Mutating a minibinder against a Tetracyclin repressor-like C-terminal domain-containing protein

The target is a bacterial Tetracyclin repressor-like C-terminal domain-containing protein.

Target sequence: MAQGDPSQDAYAFLVQTCEQAIASGRFRPELQDPHEVAQILWSSRHGLVSLRIAKEHDDWVQWRDVQATATRLQDVMFTGLLRRGRASLGLT

Starting minibinder sequence: MTAEEVAEIAEKLQNASAEELAEIAEELSEKLQELSEGSPEEFYENQALGSLVLVASLLLILKEEEEE

Predicted starting complex, target first:
Amino acid sequence: MAQGDPSQDAYAFLVQTCEQAIASGRFRPELQDPHEVAQILWSSRHGLVSLRIAKEHDDWVQWRDVQATATRLQDVMFTGLLRRGRASLGLT
Amino acid sequence: MTAEEVAEIAEKLQNASAEELAEIAEELSEKLQELSEGSPEEFYENQALGSLVLVASLLLILKEEEEE
């Protein structure tokens, strides 16, 4: 796990956690690849922060608070990824 | 943050109660906010925090379901 690159280690942990969620039936049934789910979550947060830092001096962006936006983004992503109910599985 | 810190936080998250998961997620999010106001180089060294916030949040969701 420890490779001197904390981002690699944290990403691996995120994938492992996605595996747990898939195994427990918490994600939408079409989402069965933990790497895909992890990359959806990882890229969304990373991109938001990276853009804010890279574009901080560009006045054409009316930046909102980055942490508040990241929190909202996480909520939206989890809502879209998580199973909405047993009806989506077609089971009783 | 260092790889050792990532491993320490990962261990904490694996053993945390729902209340502890919420506290850790909030703490990591506050640290991430501070770093997002810094230089791009500091952010790159700490992008692991973003991944750990995601882990903590997902584990909290799983833990809450377990407690029901």

All structures and outcomes described here are computed predictions, and none has been measured in an experiment.

1. Binder residue V53, in helix 4, only grazes the target's R45 and Q74. What does the mutation V53T do? It is predicted to be neutral, so the starting sequence remains the working design. Threonine makes the same marginal contact with both target residues. It is close to valine in size and shape, and its hydroxyl probably has little to offer this far out.

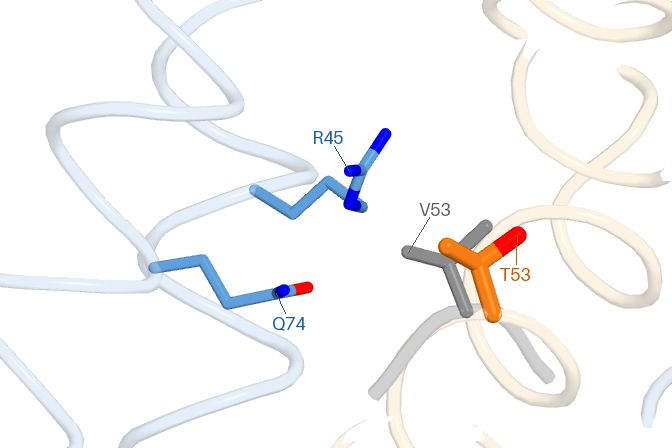
The binder's V53T with target R45 and Q74, showing the old side chain in gray, the new one in orange and the target's residues in blue. The close-ups each come from a single predicted structure, whose polar contacts are dashed; the text follows the consensus of the predictions, so the two can differ.

2. Near the end of helix 4, the binder's L62 rests against target Q20, A21 and R26. How does L62I fare? This candidate is predicted to bind about as well as the working design, which keeps its leucine. Isoleucine holds on to target Q20 and A21 but loses R26, suggesting that this last contact contributes little.

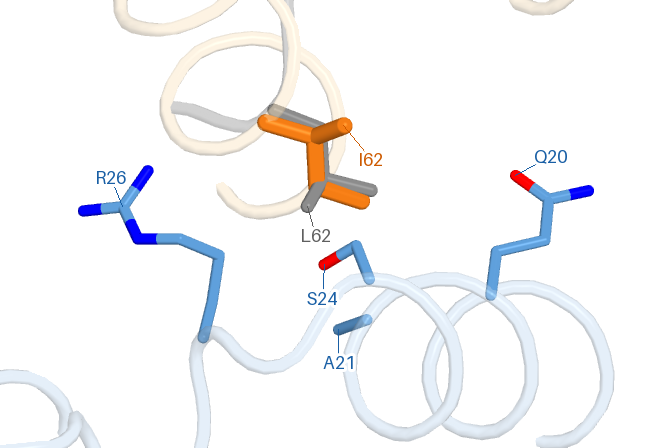
L62I on the binder, shown with target Q20, A21, S24 and R26.

3. S57, in binder helix 4, forms a hydrogen bond with target Q74 and lies against target F78. What follows from S57A? The modelled interface holds steady, and the mutation is not kept. Alanine lacks the hydroxyl needed for the hydrogen bond but still meets F78, while binder L54 gains contact with target R45. Either the bond is worth little or the added packing makes up for it.

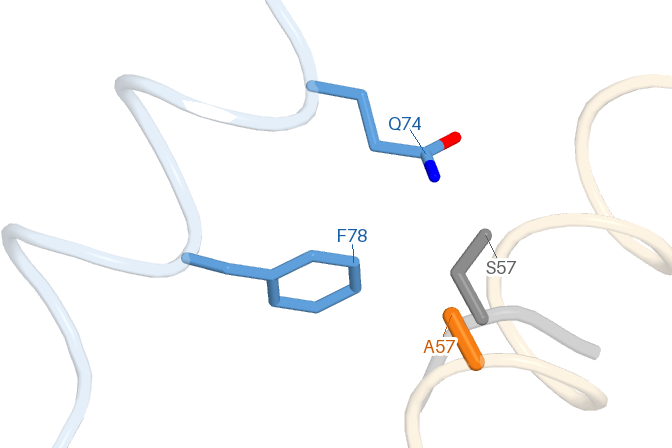
The binder's S57A beside target Q74 and F78.

4. The binder's A48, early in helix 4, sits against target P6. What is the effect of putting a long, charged side chain there with A48K? The candidate is predicted to bind worse, so alanine stays. Lysine touches target S7 as well as P6, but binder V6 loses target D9 and A10, and binder V55 loses target T17. A likely explanation is that the larger residue nudges the helices away from their packing elsewhere.

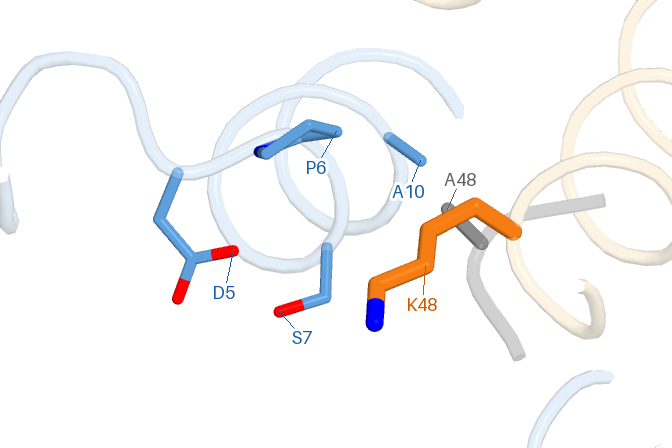
A48K on the binder, with target D5, P6, S7 and A10.

5. At the far end of helix 4, binder E65 lies alongside target R26. Does E65S make a difference? Predicted binding is about the same, and the working design is unchanged. Serine stays in contact with R26 and forms a hydrogen bond to it. At the rim of an interface such a bond competes with water, which may be why it brings no clear gain.

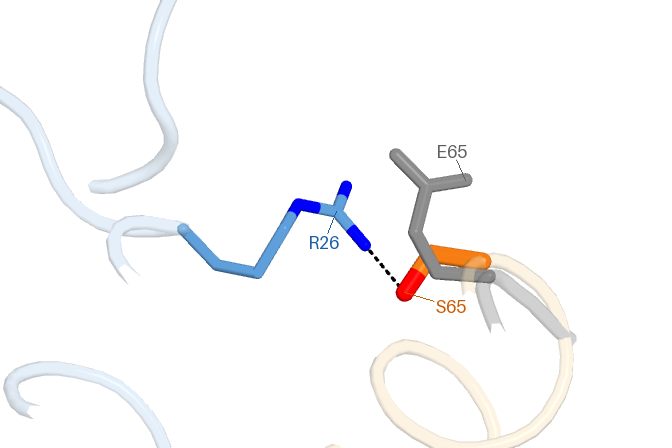
The binder's E65S next to target R26.

6. F43, in binder helix 3, leans on the hydrophobic target residues V49 and I53. What happens when F43V replaces its ring with a small branched side chain? The predicted effect is neutral, and phenylalanine is retained. Valine still touches target V49 but no longer reaches I53. A smaller nonpolar contact seems to be enough here.

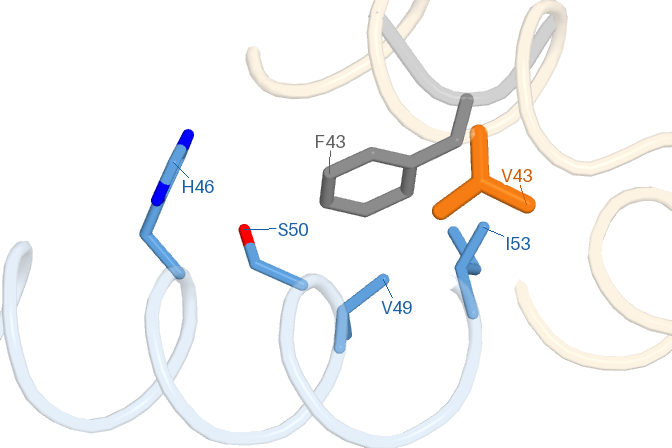
F43V on the binder, shown with target H46, V49, S50 and I53.

7. The binder's S51, in helix 4, touches target A10. How does the interface respond to S51L? The modelled interface improves, and this candidate becomes the working design. Leucine keeps target A10 and extends to Y11 and W42. Elsewhere, binder Y44 gains contact with target S50 and binder Q47 forms a hydrogen bond to target W42, although binder V55 loses target T17. The gain probably comes from filling a space beside aromatic rings that the small, polar serine leaves open.

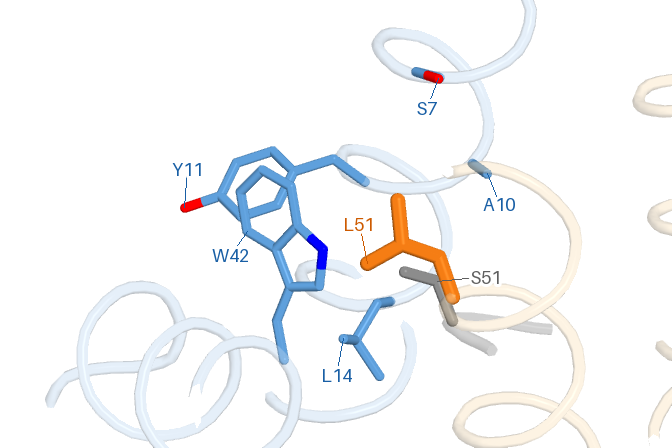
The binder's S51L with target S7, A10, Y11, L14 and W42.

8. With L51 in place, binder A48 still rests on target P6. What does the large aromatic side chain of A48W do there? The mutation is predicted to be deleterious and is dropped. Tryptophan contacts target P6 and S7. Binder Y44 gains a hydrogen bond to target H46 and contact with target I53, and binder Q47 reaches target V49. Against that, binder V6, L32 and F43 lose target A10, R45 and I53, respectively. Lysine and tryptophan differ in chemistry yet both separate binder V6 from target A10, so bulk is the likely shared problem.

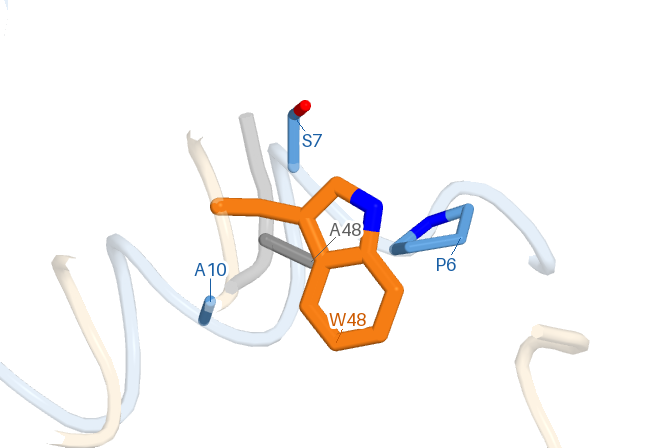
A48W on the binder, beside target P6, S7 and A10.

9. In the working design, F43 of helix 3 now spans target H46, V49, S50 and I53. How does F43L compare? It is predicted to bind about equally well and is not carried forward. Leucine contacts target V49 and V66. Its neighbours rearrange too: binder L32 trades target R45 for Q67, binder P40 meets target R52, binder E41 meets target I53, and binder Y44 leaves target S50. This region appears able to settle into another arrangement of similar quality.

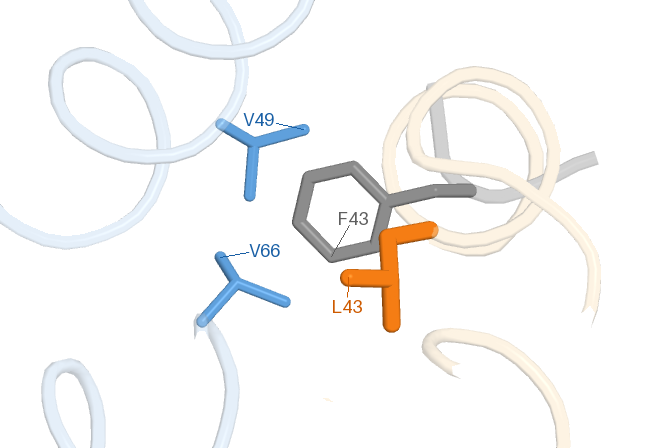
The binder's F43L with target V49 and V66, the old binder being laid onto the new pose.

10. Binder F43 again starts against target H46, V49, S50 and I53. What does F43V do now that the binder carries L51? Once more the mutation is predicted to be neutral, and F43 stays. Valine retains only target V49. Binder E41 and Y44 both take up contact with target I53, though E41 also comes near the like-charged target E56. Binder A3, L32 and Y44 lose target G4, R45 and S50, respectively. By covering I53, the neighbours may compensate for the missing ring.

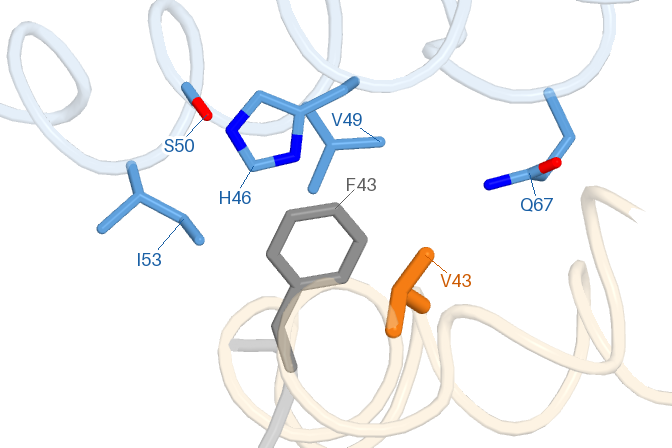
F43V on the binder, with target H46, V49, S50, I53 and Q67.

11. In the middle of helix 4, binder L54 nestles against target L14, L41 and Q74. What comes of moving the side chain's branch point with L54I? The candidate is predicted to bind more tightly and takes over as the working design, carrying both L51 and I54. Isoleucine keeps target L14 and L41 while giving up Q74. Binder L52 gains contact with target F13, and binder L32 loses target R45. Isoleucine may fit the target's leucines better and let the helix seat more snugly, although the contacts alone do not establish this.

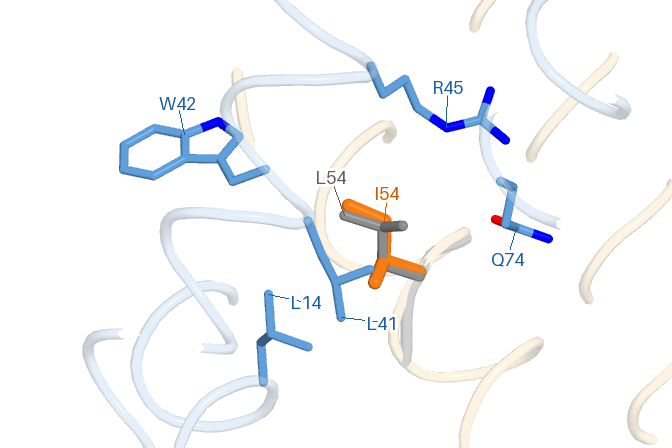
The binder's L54I among target L14, L41, W42, R45 and Q74.

12. M1, in the loop at the binder's N terminus, only brushes target P6. What is the result of M1V? The predicted effect is negative, so methionine remains. Valine is just as marginal against P6. However, binder A3 loses target P6, and binder Q47 loses both a backbone hydrogen bond with target S7 and its hydrogen bond to target W42, while binder V53 gains target R45. Those losses may account for the result, but the contacts do not explain how the terminal residue causes them.

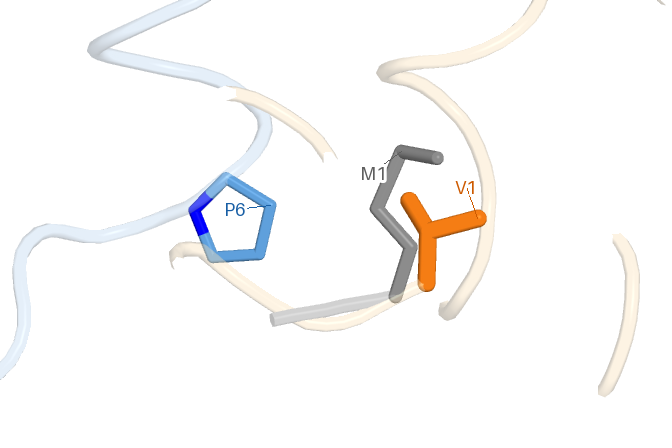
M1V on the binder, near target P6.

13. Binder E65, at the end of helix 4, now forms a salt bridge with target R26 as well as lying against it. How does E65V turn out? The modelled interface is about as good as before, and the working design keeps glutamate. Valine preserves the contact with R26 but has no charge to pair with it. Together with the earlier serine result, this suggests that a negative charge here is dispensable.

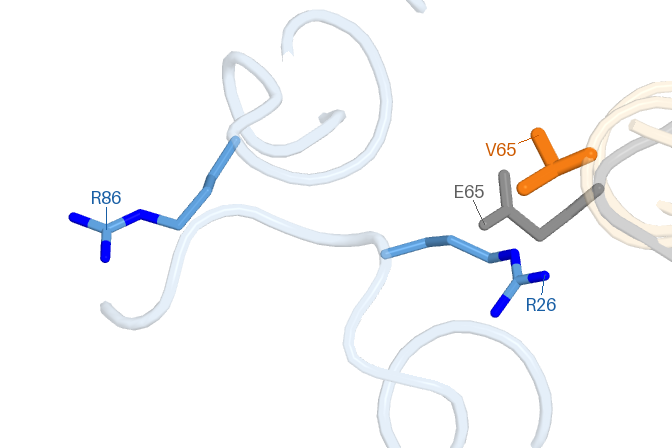
The binder's E65V with target R26 and R86.

14. I61, in binder helix 4, sits on the hydrophobic target residues F78 and L82. Does the more flexible side chain of I61M change anything? Predicted binding hardly moves, and isoleucine is retained. Methionine touches the same target residues, while binder E65 loses its packing against target R26. Either nonpolar side chain seems able to cover this patch.

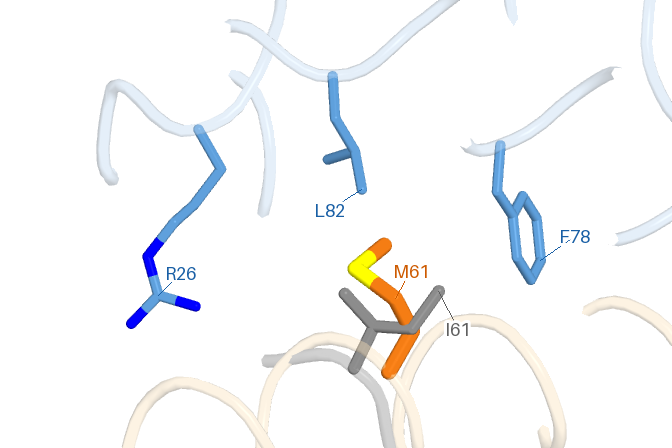
I61M on the binder, shown with target R26, F78 and L82.

15. The ring of binder F43 lies across target H46, V49, S50 and I53. What happens when F43Y adds a hydroxyl to it? This mutation is predicted to be neutral and is not adopted. Tyrosine forms a hydrogen bond to target H46 and rests on H46, V49 and I53, but no longer on S50. The new bond may only just repay the lost contact and the cost of taking the hydroxyl out of water.

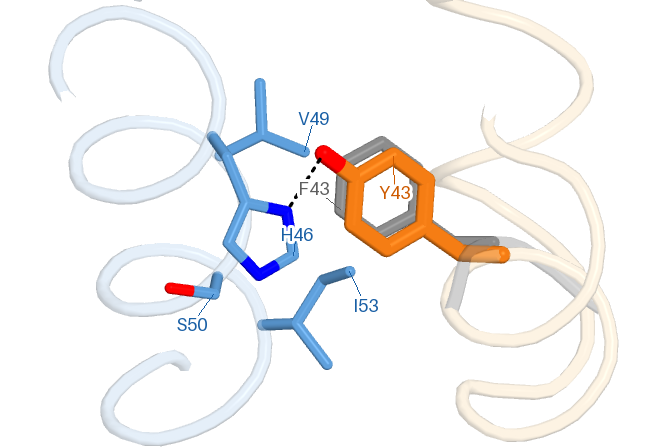
The binder's F43Y beside target H46, V49, S50 and I53.

16. Starting from the same contacts with target H46, V49, S50 and I53, how does the binder respond to the small, polar side chain of F43S? The modelled interface deteriorates, and phenylalanine stays. Serine leaves that patch and forms a hydrogen bond to target Q67. Binder Y44 picks up target V49 and I53, but binder Q47 loses its backbone hydrogen bond with target S7 and its packing against target W42. Phenylalanine, valine, leucine and tyrosine all touch target V49, so some nonpolar contact from this position probably helps hold helix 3 in place.

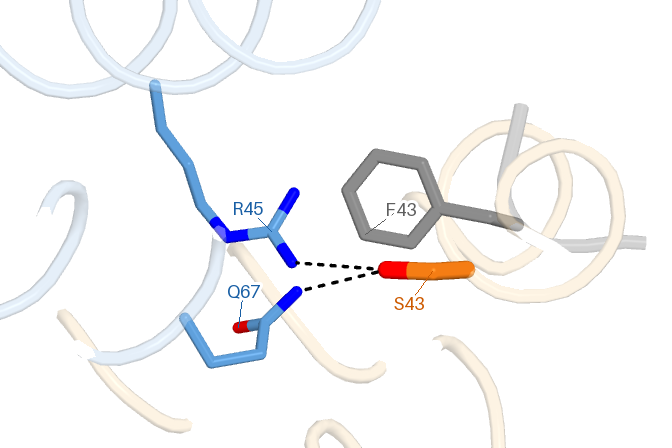
The binder's F43S with target R45 and Q67, the old binder being laid onto the new pose.

The best design overall is candidate 11, which carries S51L and L54I. It is predicted to bind far better than the starting design, and its interface is modelled with confidence.

Final minibinder sequence: MTAEEVAEIAEKLQNASAEELAEIAEELSEKLQELSEGSPEEFYENQALGLLVIVASLLLILKEEEEE

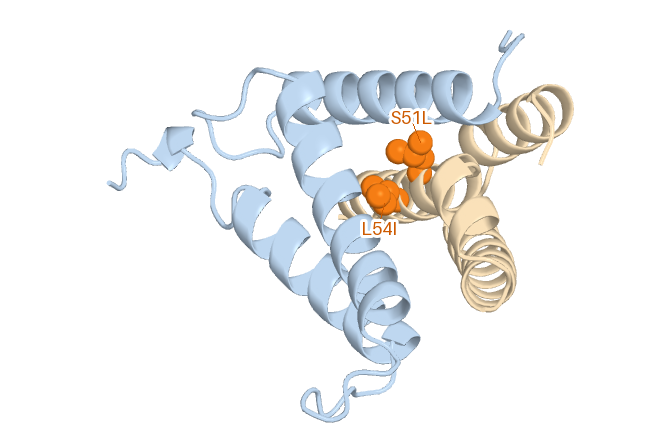
The whole final complex, with the target in pale blue, the binder in pale orange and the side chains changed by S51L and L54I as orange spheres.

Against this target, the predictions favor a binder whose helix 4 presents a long hydrophobic face. Leucine is preferred over serine at binder position 51, where it meets target A10, Y11 and W42, and isoleucine over leucine at 54, against target L14 and L41. Binder L52, V55, L58 and L59 extend this face across target F13, L14, T17, C18, F27 and F78, while helix 1 covers target P6, A10 and F13, and binder Q47 forms hydrogen bonds with target S7 and W42. These supporting residues are not mutated in any candidate, so their importance is inferred from the modelled structure alone.

The predictions also favor a small residue at binder position 48 and a side chain at 43 with enough nonpolar surface to meet target V49, whether aromatic or aliphatic. Other binder positions allow some latitude: serine or alanine at 57, isoleucine or methionine at 61, leucine or isoleucine at 62, and glutamate, serine or valine at 65. A new hydrogen bond from 43 or 65 brings no predicted gain. The changes to avoid are bulky residues at 48, serine at 43 and, for less clear reasons, valine in place of the binder's M1.